The target, a nuclear transport factor 2 family protein from Flavobacterium: MKSSDTKESSIRAVLTNYFNGIYNGDVPLLQSVFYSQAIIGFDLSGETHFKTLNQYLEGVKNRKSPKELGEEFKMKIISLEIINNTAMAKVQVPIFEYDYYDFLSLIVVDGKWVISNKLASKVN

The starting binder, a nanobody: QVQLQESGGGLVQAGGSLRLSCAASGSISDVELTTWYRQAPGKQREWVATMGRSGRTKYASSVEGRFTLSRDNAKNTVYLQMNSLKPEDTAVYYCNLRTMFLDYWGQGTQVTVSS

The site spans target strands carrying F42, L44, H49, K51, Y98, Y100 and K122, a helical turn at L69, and loops carrying R63, E71, F96 and E97. Numbering runs sequentially along each chain rather than following an antibody scheme. All structures and binding outcomes here are computed predictions, and none has been measured. Each trial makes substitutions in the incumbent, the leading design at that point, and is compared with it.

Q: Trial 1 makes R98->N and F101->R in CDR3 of the starting binder. What happens?

A: Predicted binding is greatly reduced. In the starting design, binder R98 hydrogen-bonds to the backbone of target G59 and lies against R63, while binder F101 rests on target F42, L44 and H49. The variant cannot be placed reliably on the target, and the loss cannot be assigned to either substitution.

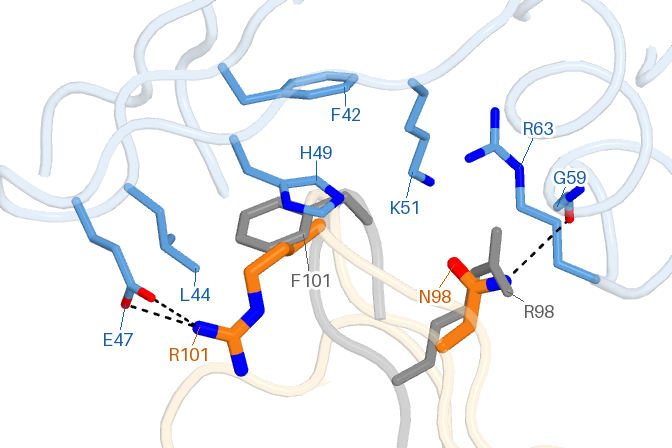
R98->N and F101->R near target F42, H49, G59 and R63, with old side chains in gray, new ones in orange and target residues in blue. Only one of the repeated predictions is pictured each time, with dashes for its possible hydrogen bonds; the text counts only contacts that most of the models share.

Q: Trial 2 makes L33->Y in CDR1. How does it fare?

A: The substitution is predicted to be strongly deleterious. Binder L33 sits against target L69 and F96, and with tyrosine no dependable binding mode emerges. A rigid ring with a polar tip may fit poorly against this hydrophobic pair.

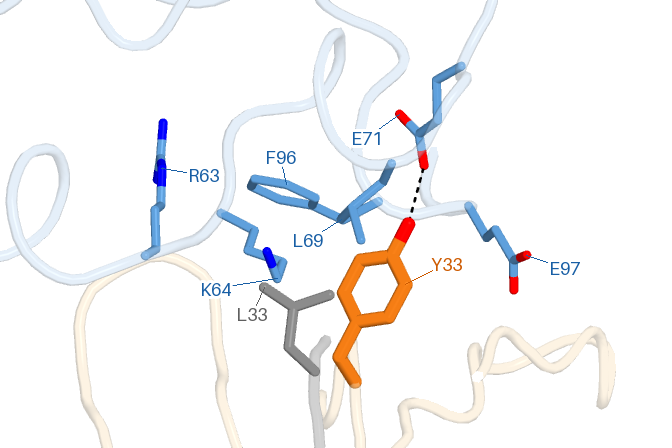
L33->Y with target R63, L69, E71 and F96.

Q: Trial 3 combines M100->K and F101->R in CDR3. What is the result?

A: Predicted affinity decreases sharply. Binder M100 touches target F42 and Y100, and its neighbour F101 shares F42. Two nonpolar side chains become positively charged at once, and the modelled complex is too uncertain to show what either does.

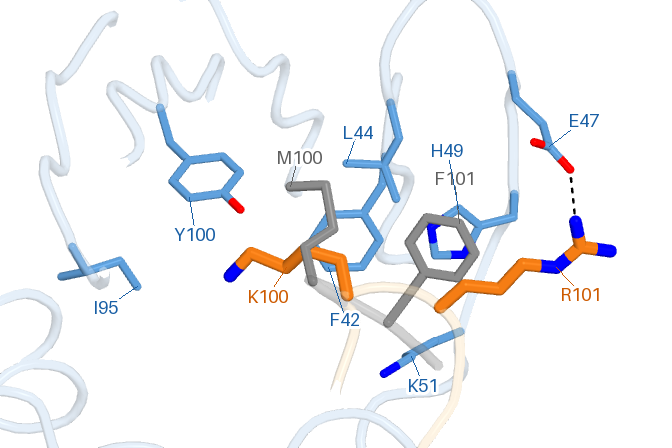
M100->K and F101->R with target F42, L44, H49 and Y100.

Q: What does L33->V do in trial 4?

A: The variant is expected to be a much weaker binder, with no reliable placement. Valine is still hydrophobic, but it is shorter and branches closer to the backbone, so it may not reach target L69 and F96. Together with the tyrosine result, this suggests that the position needs a particular size and shape.

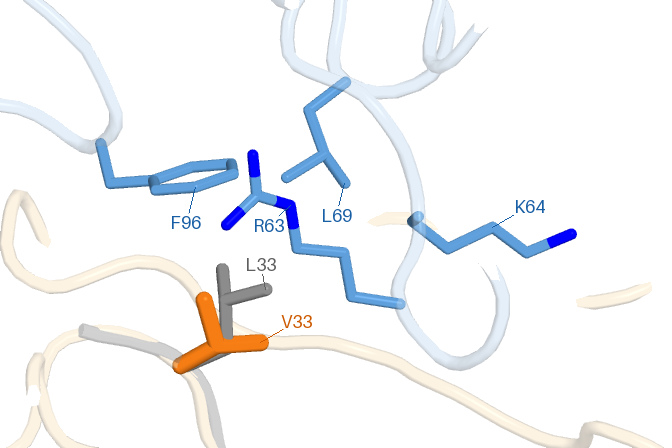
L33->V laid onto the earlier design's pose, with target R63, K64, L69 and F96.

Q: Trial 5 makes D30->R and L33->K in CDR1. What follows?

A: Predicted binding is far weaker, and the binder's position is again uncertain. Binder D30 forms a salt bridge with target K122 and a hydrogen bond with S45, so arginine would bring like charges together. Lysine at 33 would put a charge beside target L69 and F96. Either could account for the loss.

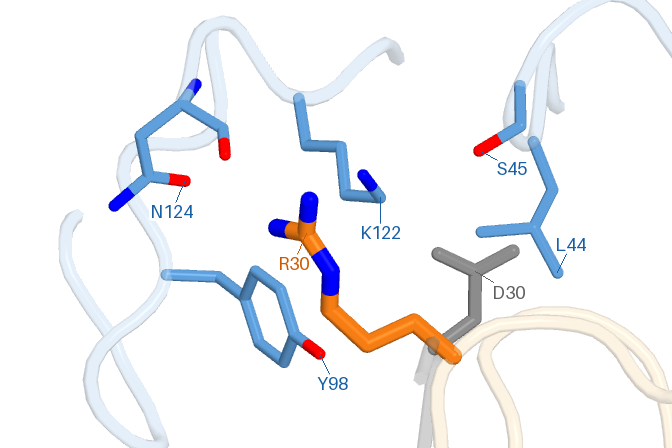
D30->R laid onto the earlier design's pose, with target L44, S45 and K122.

Q: Trial 6 pairs G52->L in CDR2 with R98->N in CDR3. How does it compare?

A: Predicted binding is improved, and this variant becomes the incumbent. Binder G52 only grazes target E97, whereas leucine lies against both F96 and E97. Binder N98 gives up the arginine's contacts with target G59 and R63, and the salt bridge to target K122 passes from binder D30 to E32. The added nonpolar contact is a plausible source of the gain, though neither substitution is tested alone.

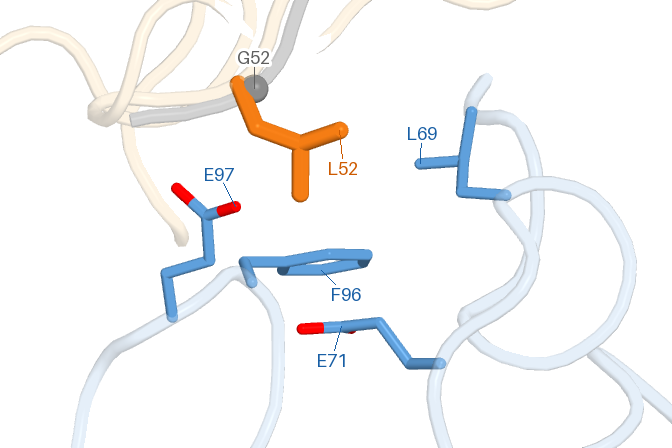
G52->L with target L69, E71, F96 and E97.

Q: Trial 7 makes L33->F in CDR1 and M100->Y in CDR3. What is the outcome?

A: The pair is predicted to be strongly deleterious. Binder F33 keeps target F96 and reaches R63 but loses L69, and binder L52 loses F96. The tyrosine at binder position 100 keeps the methionine's contacts with target I95 and Y100, drops F96, and adds hydrogen bonds to R63, D102 and K118. The new bonds evidently do not compensate, perhaps because the packing around target F96 is disturbed.

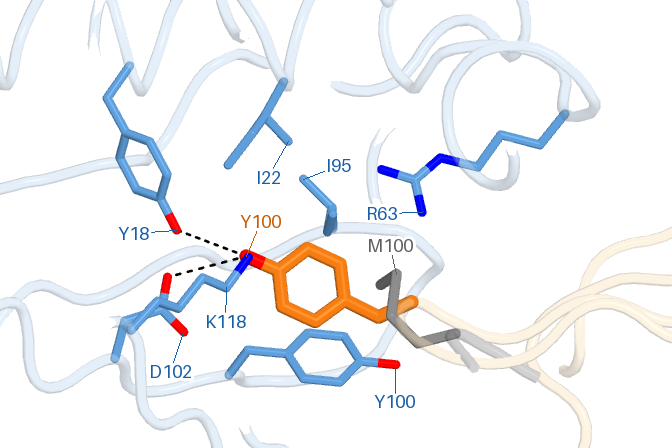
M100->Y with target R63, I95, Y100, D102 and K118.

Q: Trial 8 makes R53->Y in CDR2 and L102->N in CDR3. What happens?

A: Predicted binding is essentially unchanged, and the incumbent stays. Binder Y53 keeps the backbone hydrogen bond to target E97 and the contact with Y98, but lacks the arginine's bond to N124. Binder N102 leaves target L44 and H49 and only brushes K51, while binder D30 takes back the salt bridge to target K122 from E32. The lost contacts may be minor, or offset by this rearrangement.

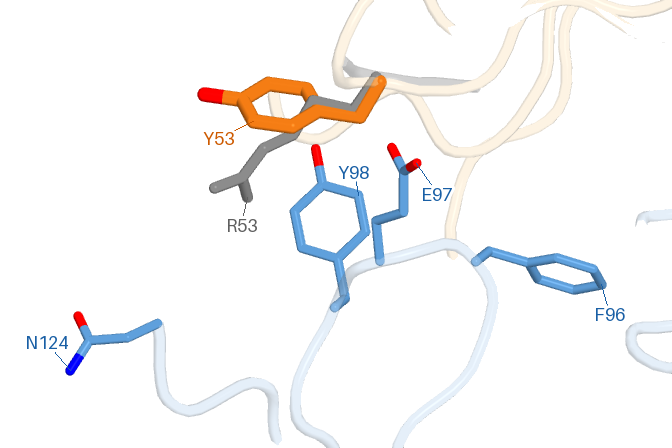
R53->Y with target F96, E97, Y98 and N124.

Q: Trial 9 makes I28->V in CDR1 and F101->R in CDR3. How does it fare?

A: Predicted affinity increases, and both substitutions join the incumbent. Binder position 28 has no lasting target contact as either residue. At binder position 101, arginine gives up target F42 and K51, lies along L44 and H49, and forms a salt bridge with E47. Its long chain can cover a surface while its tip meets an acid. Binder D30 also regains target K122 from E32, and V31 bonds through its backbone to target Y98. The credit cannot be divided, but since trials 1 and 3 also contain F101->R, the surrounding sequence appears to matter.

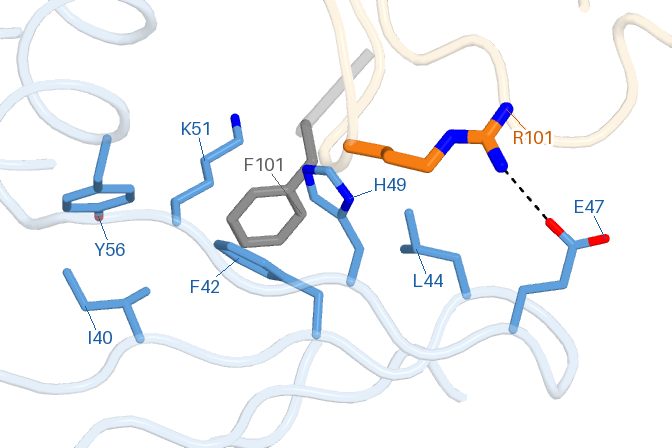
F101->R with target F42, L44, E47, H49 and K51.

Q: What comes of L52->N and S54->Q, both in CDR2, in trial 10?

A: Predicted binding is greatly reduced, and no convincing complex is modelled. In the incumbent, binder L52 touches target E71, F96 and E97, and binder S54 hydrogen-bonds to E97 through both backbone and side chain. Polar asparagine may suit F96 poorly, and glutamine may be too long to reproduce the serine's bond.

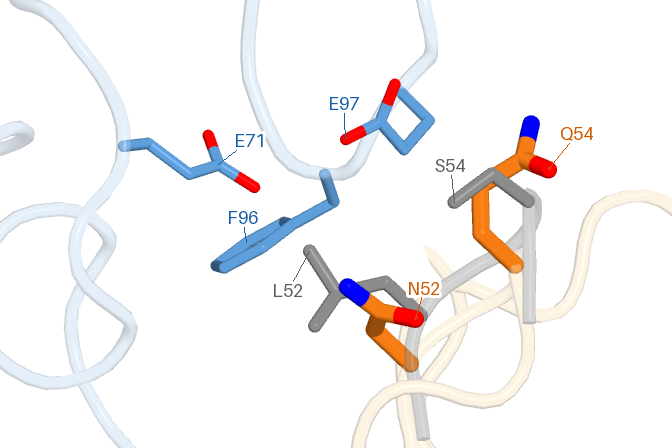
L52->N and S54->Q with target E71, F96 and E97.

Q: Trial 11 makes R101->L in CDR3. What is its effect?

A: The substitution is predicted to be neutral and is not carried forward. Leucine loses the salt bridge to target E47 and the contact with L44, but keeps H49 and picks up F42 and K51, much like the earlier phenylalanine. Nonpolar contact can apparently stand in for the salt bridge.

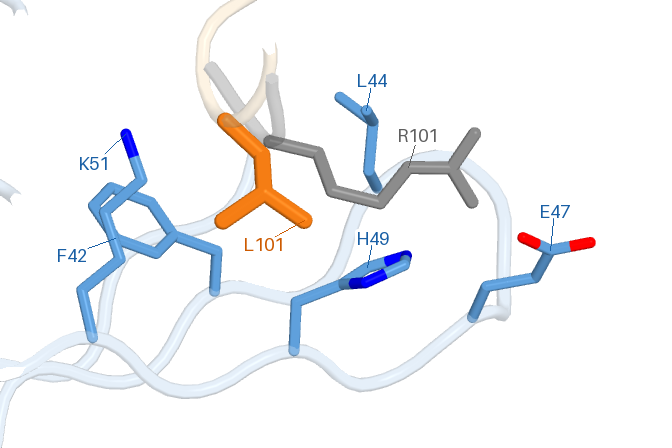
R101->L with target F42, L44, E47, H49 and K51.

Q: Trial 12 makes M100->K in CDR3. What is the result?

A: The variant is expected to be a stronger binder and becomes the incumbent. Like methionine, the lysine lies against target F42, L44 and Y100 and bonds through its backbone to K51, its flexible hydrocarbon stem presumably serving the same role. Binder L33 gains contact with target R63. However, the lysine's charge sits near that same arginine, and binder R101 loses target L44 and E47, so the contacts do not readily explain the gain. The same lysine and arginine fare badly in trial 3, where the binder lacks L52, N98 and V28.

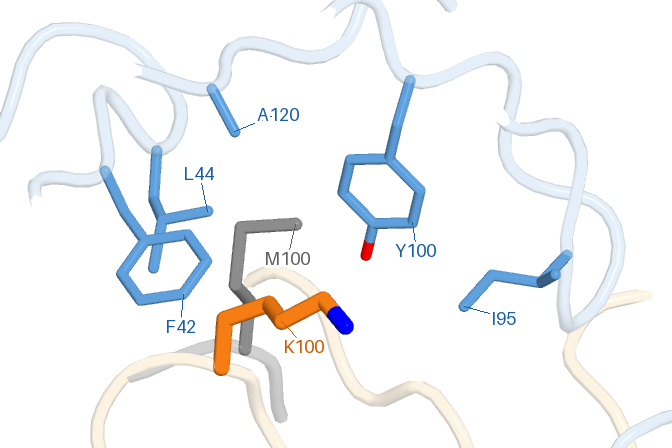
M100->K with target F42, L44, I95 and Y100.

Q: Trial 13 makes L33->P in CDR1 and N98->G in CDR3. What follows?

A: Predicted affinity decreases steeply, leaving no trustworthy placement. Binder L33 now touches target R63, L69 and F96, whereas binder N98 only skims N62 and R63. Proline removes the leucine's reach and constrains the backbone, and glycine may loosen CDR3. The earlier results at 33 make proline the likelier cause, though it is not isolated.

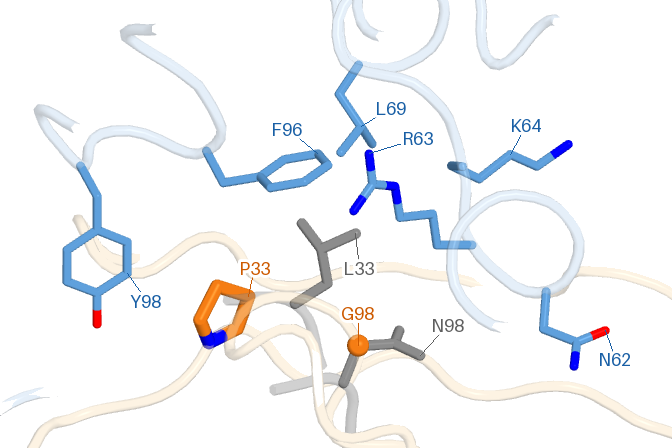
L33->P and N98->G with target N62, R63, L69 and F96.

Q: Trial 14 makes S54->N in CDR2 and R101->Q in CDR3. How does it compare?

A: Predicted binding is much weaker. Binder Q101 keeps target H49 and adds hydrogen bonds to it and to K51. Binder N54 still bonds to target E97, but the backbone bonds to E97 from binder positions 53 and 54 disappear, along with its salt bridge to binder R56. Binder L52 also loses target F96. This pattern points to a disturbed CDR2, although the glutamine may contribute.

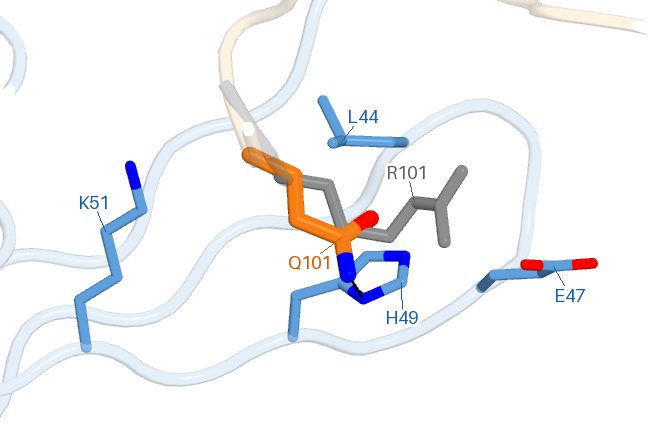
R101->Q with target L44, E47, H49 and K51.

Q: Trial 15 makes V31->Y in CDR1 and R53->Y in CDR2. What happens?

A: The combination is predicted to be highly deleterious. Binder Y31 keeps the valine's backbone bond to target Y98 and adds nothing. Binder Y53 still touches target Y98 but loses the arginine's bonds to E97 and N124, and binder D30 loses its bond to target S45. Since R53->Y is tolerated in trial 8, the cause may be Y31, crowding of two new rings near target Y98, or the changed background.

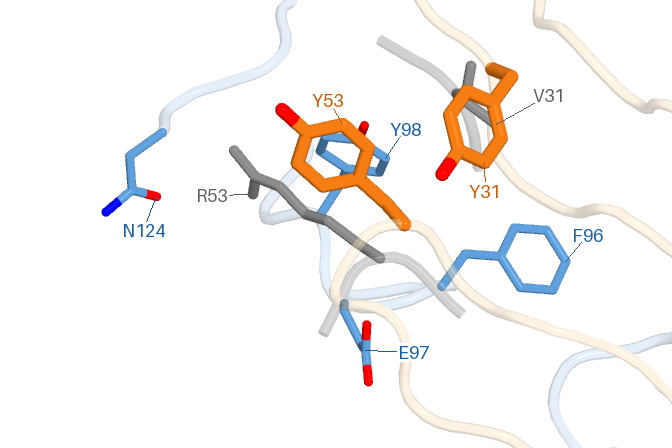
V31->Y and R53->Y with target F96, E97, Y98 and N124.

Q: What does K100->Y in CDR3 do in trial 16?

A: Predicted binding is greatly reduced. The tyrosine keeps the lysine's contacts with target F42, L44, Y100 and K51 and removes the like charge near R63, and binder R101 regains its salt bridge to target E47. These contacts do not account for the loss. A flexible chain may simply fit here better than a ring, which would agree with trial 7.

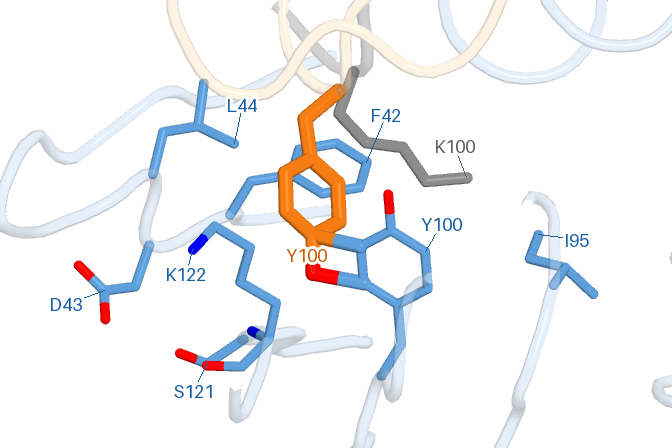
K100->Y with target F42, L44, I95 and Y100.

Q: Trial 17 makes E32->I in CDR1 and L52->V in CDR2. What is the outcome?

A: This variant is expected to be a far weaker binder. Binder I32 keeps target F96 but loses the glutamate's contact with Y98 and its hydrogen bond to target Y100, which an isoleucine side chain cannot form. The shorter binder V52 touches only target E97, losing E71 and F96. A new salt bridge from binder R56 to target E71 and a bond from framework Y37 to target N62 do not make up the difference, and either substitution could be responsible.

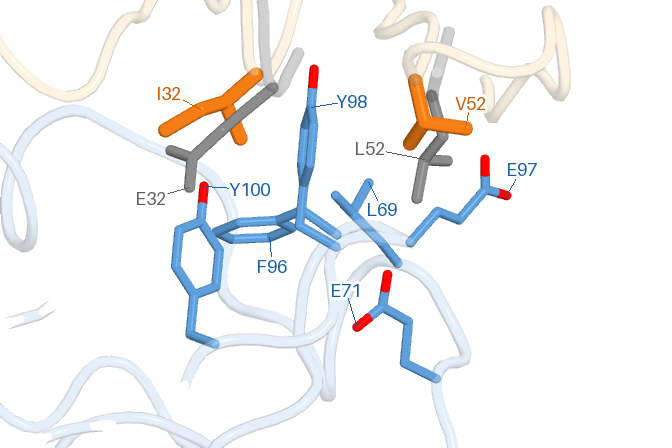
E32->I and L52->V with target E71, F96, E97, Y98 and Y100.

The best design overall comes from trial 12 and carries I28->V, G52->L, R98->N, M100->K and F101->R. Its predicted binding is much stronger than the starting binder's, and its interface is modelled with confidence.

The final sequence: QVQLQESGGGLVQAGGSLRLSCAASGSVSDVELTTWYRQAPGKQREWVATMLRSGRTKYASSVEGRFTLSRDNAKNTVYLQMNSLKPEDTAVYYCNLNTKRLDYWGQGTQVTVSS

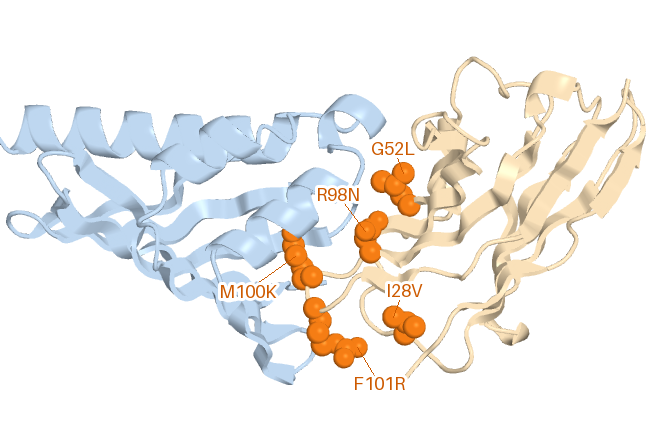
The whole final complex, with the target in pale blue, the binder in pale orange and the side chains that differ from the start as orange spheres.

The predictions favor a binder that covers the patch around target L69 and F96 with leucines at binder positions 33 and 52. The evidence is firmest at 33, where both a larger and a smaller side chain are deleterious on their own. Around this patch they favor polar partners, though none is tested singly: binder D30 for target S45 and K122, binder E32 for target Y100, and binder R53, S54 and R56 for target E97.

On the strand face formed by target F42, L44 and Y100, the predictions favor a long, flexible side chain at binder position 100, with lysine ahead of methionine and tyrosine well behind. Binder position 101, beside target H49, accepts arginine or leucine. The changes to avoid are rings at binder positions 33 and 100, a shorter side chain at 33, and combinations that pull CDR2 away from target F96 and E97. Extra hydrogen bonds do not guarantee stronger predicted binding, and a substitution that fares badly in one background may be favored in another.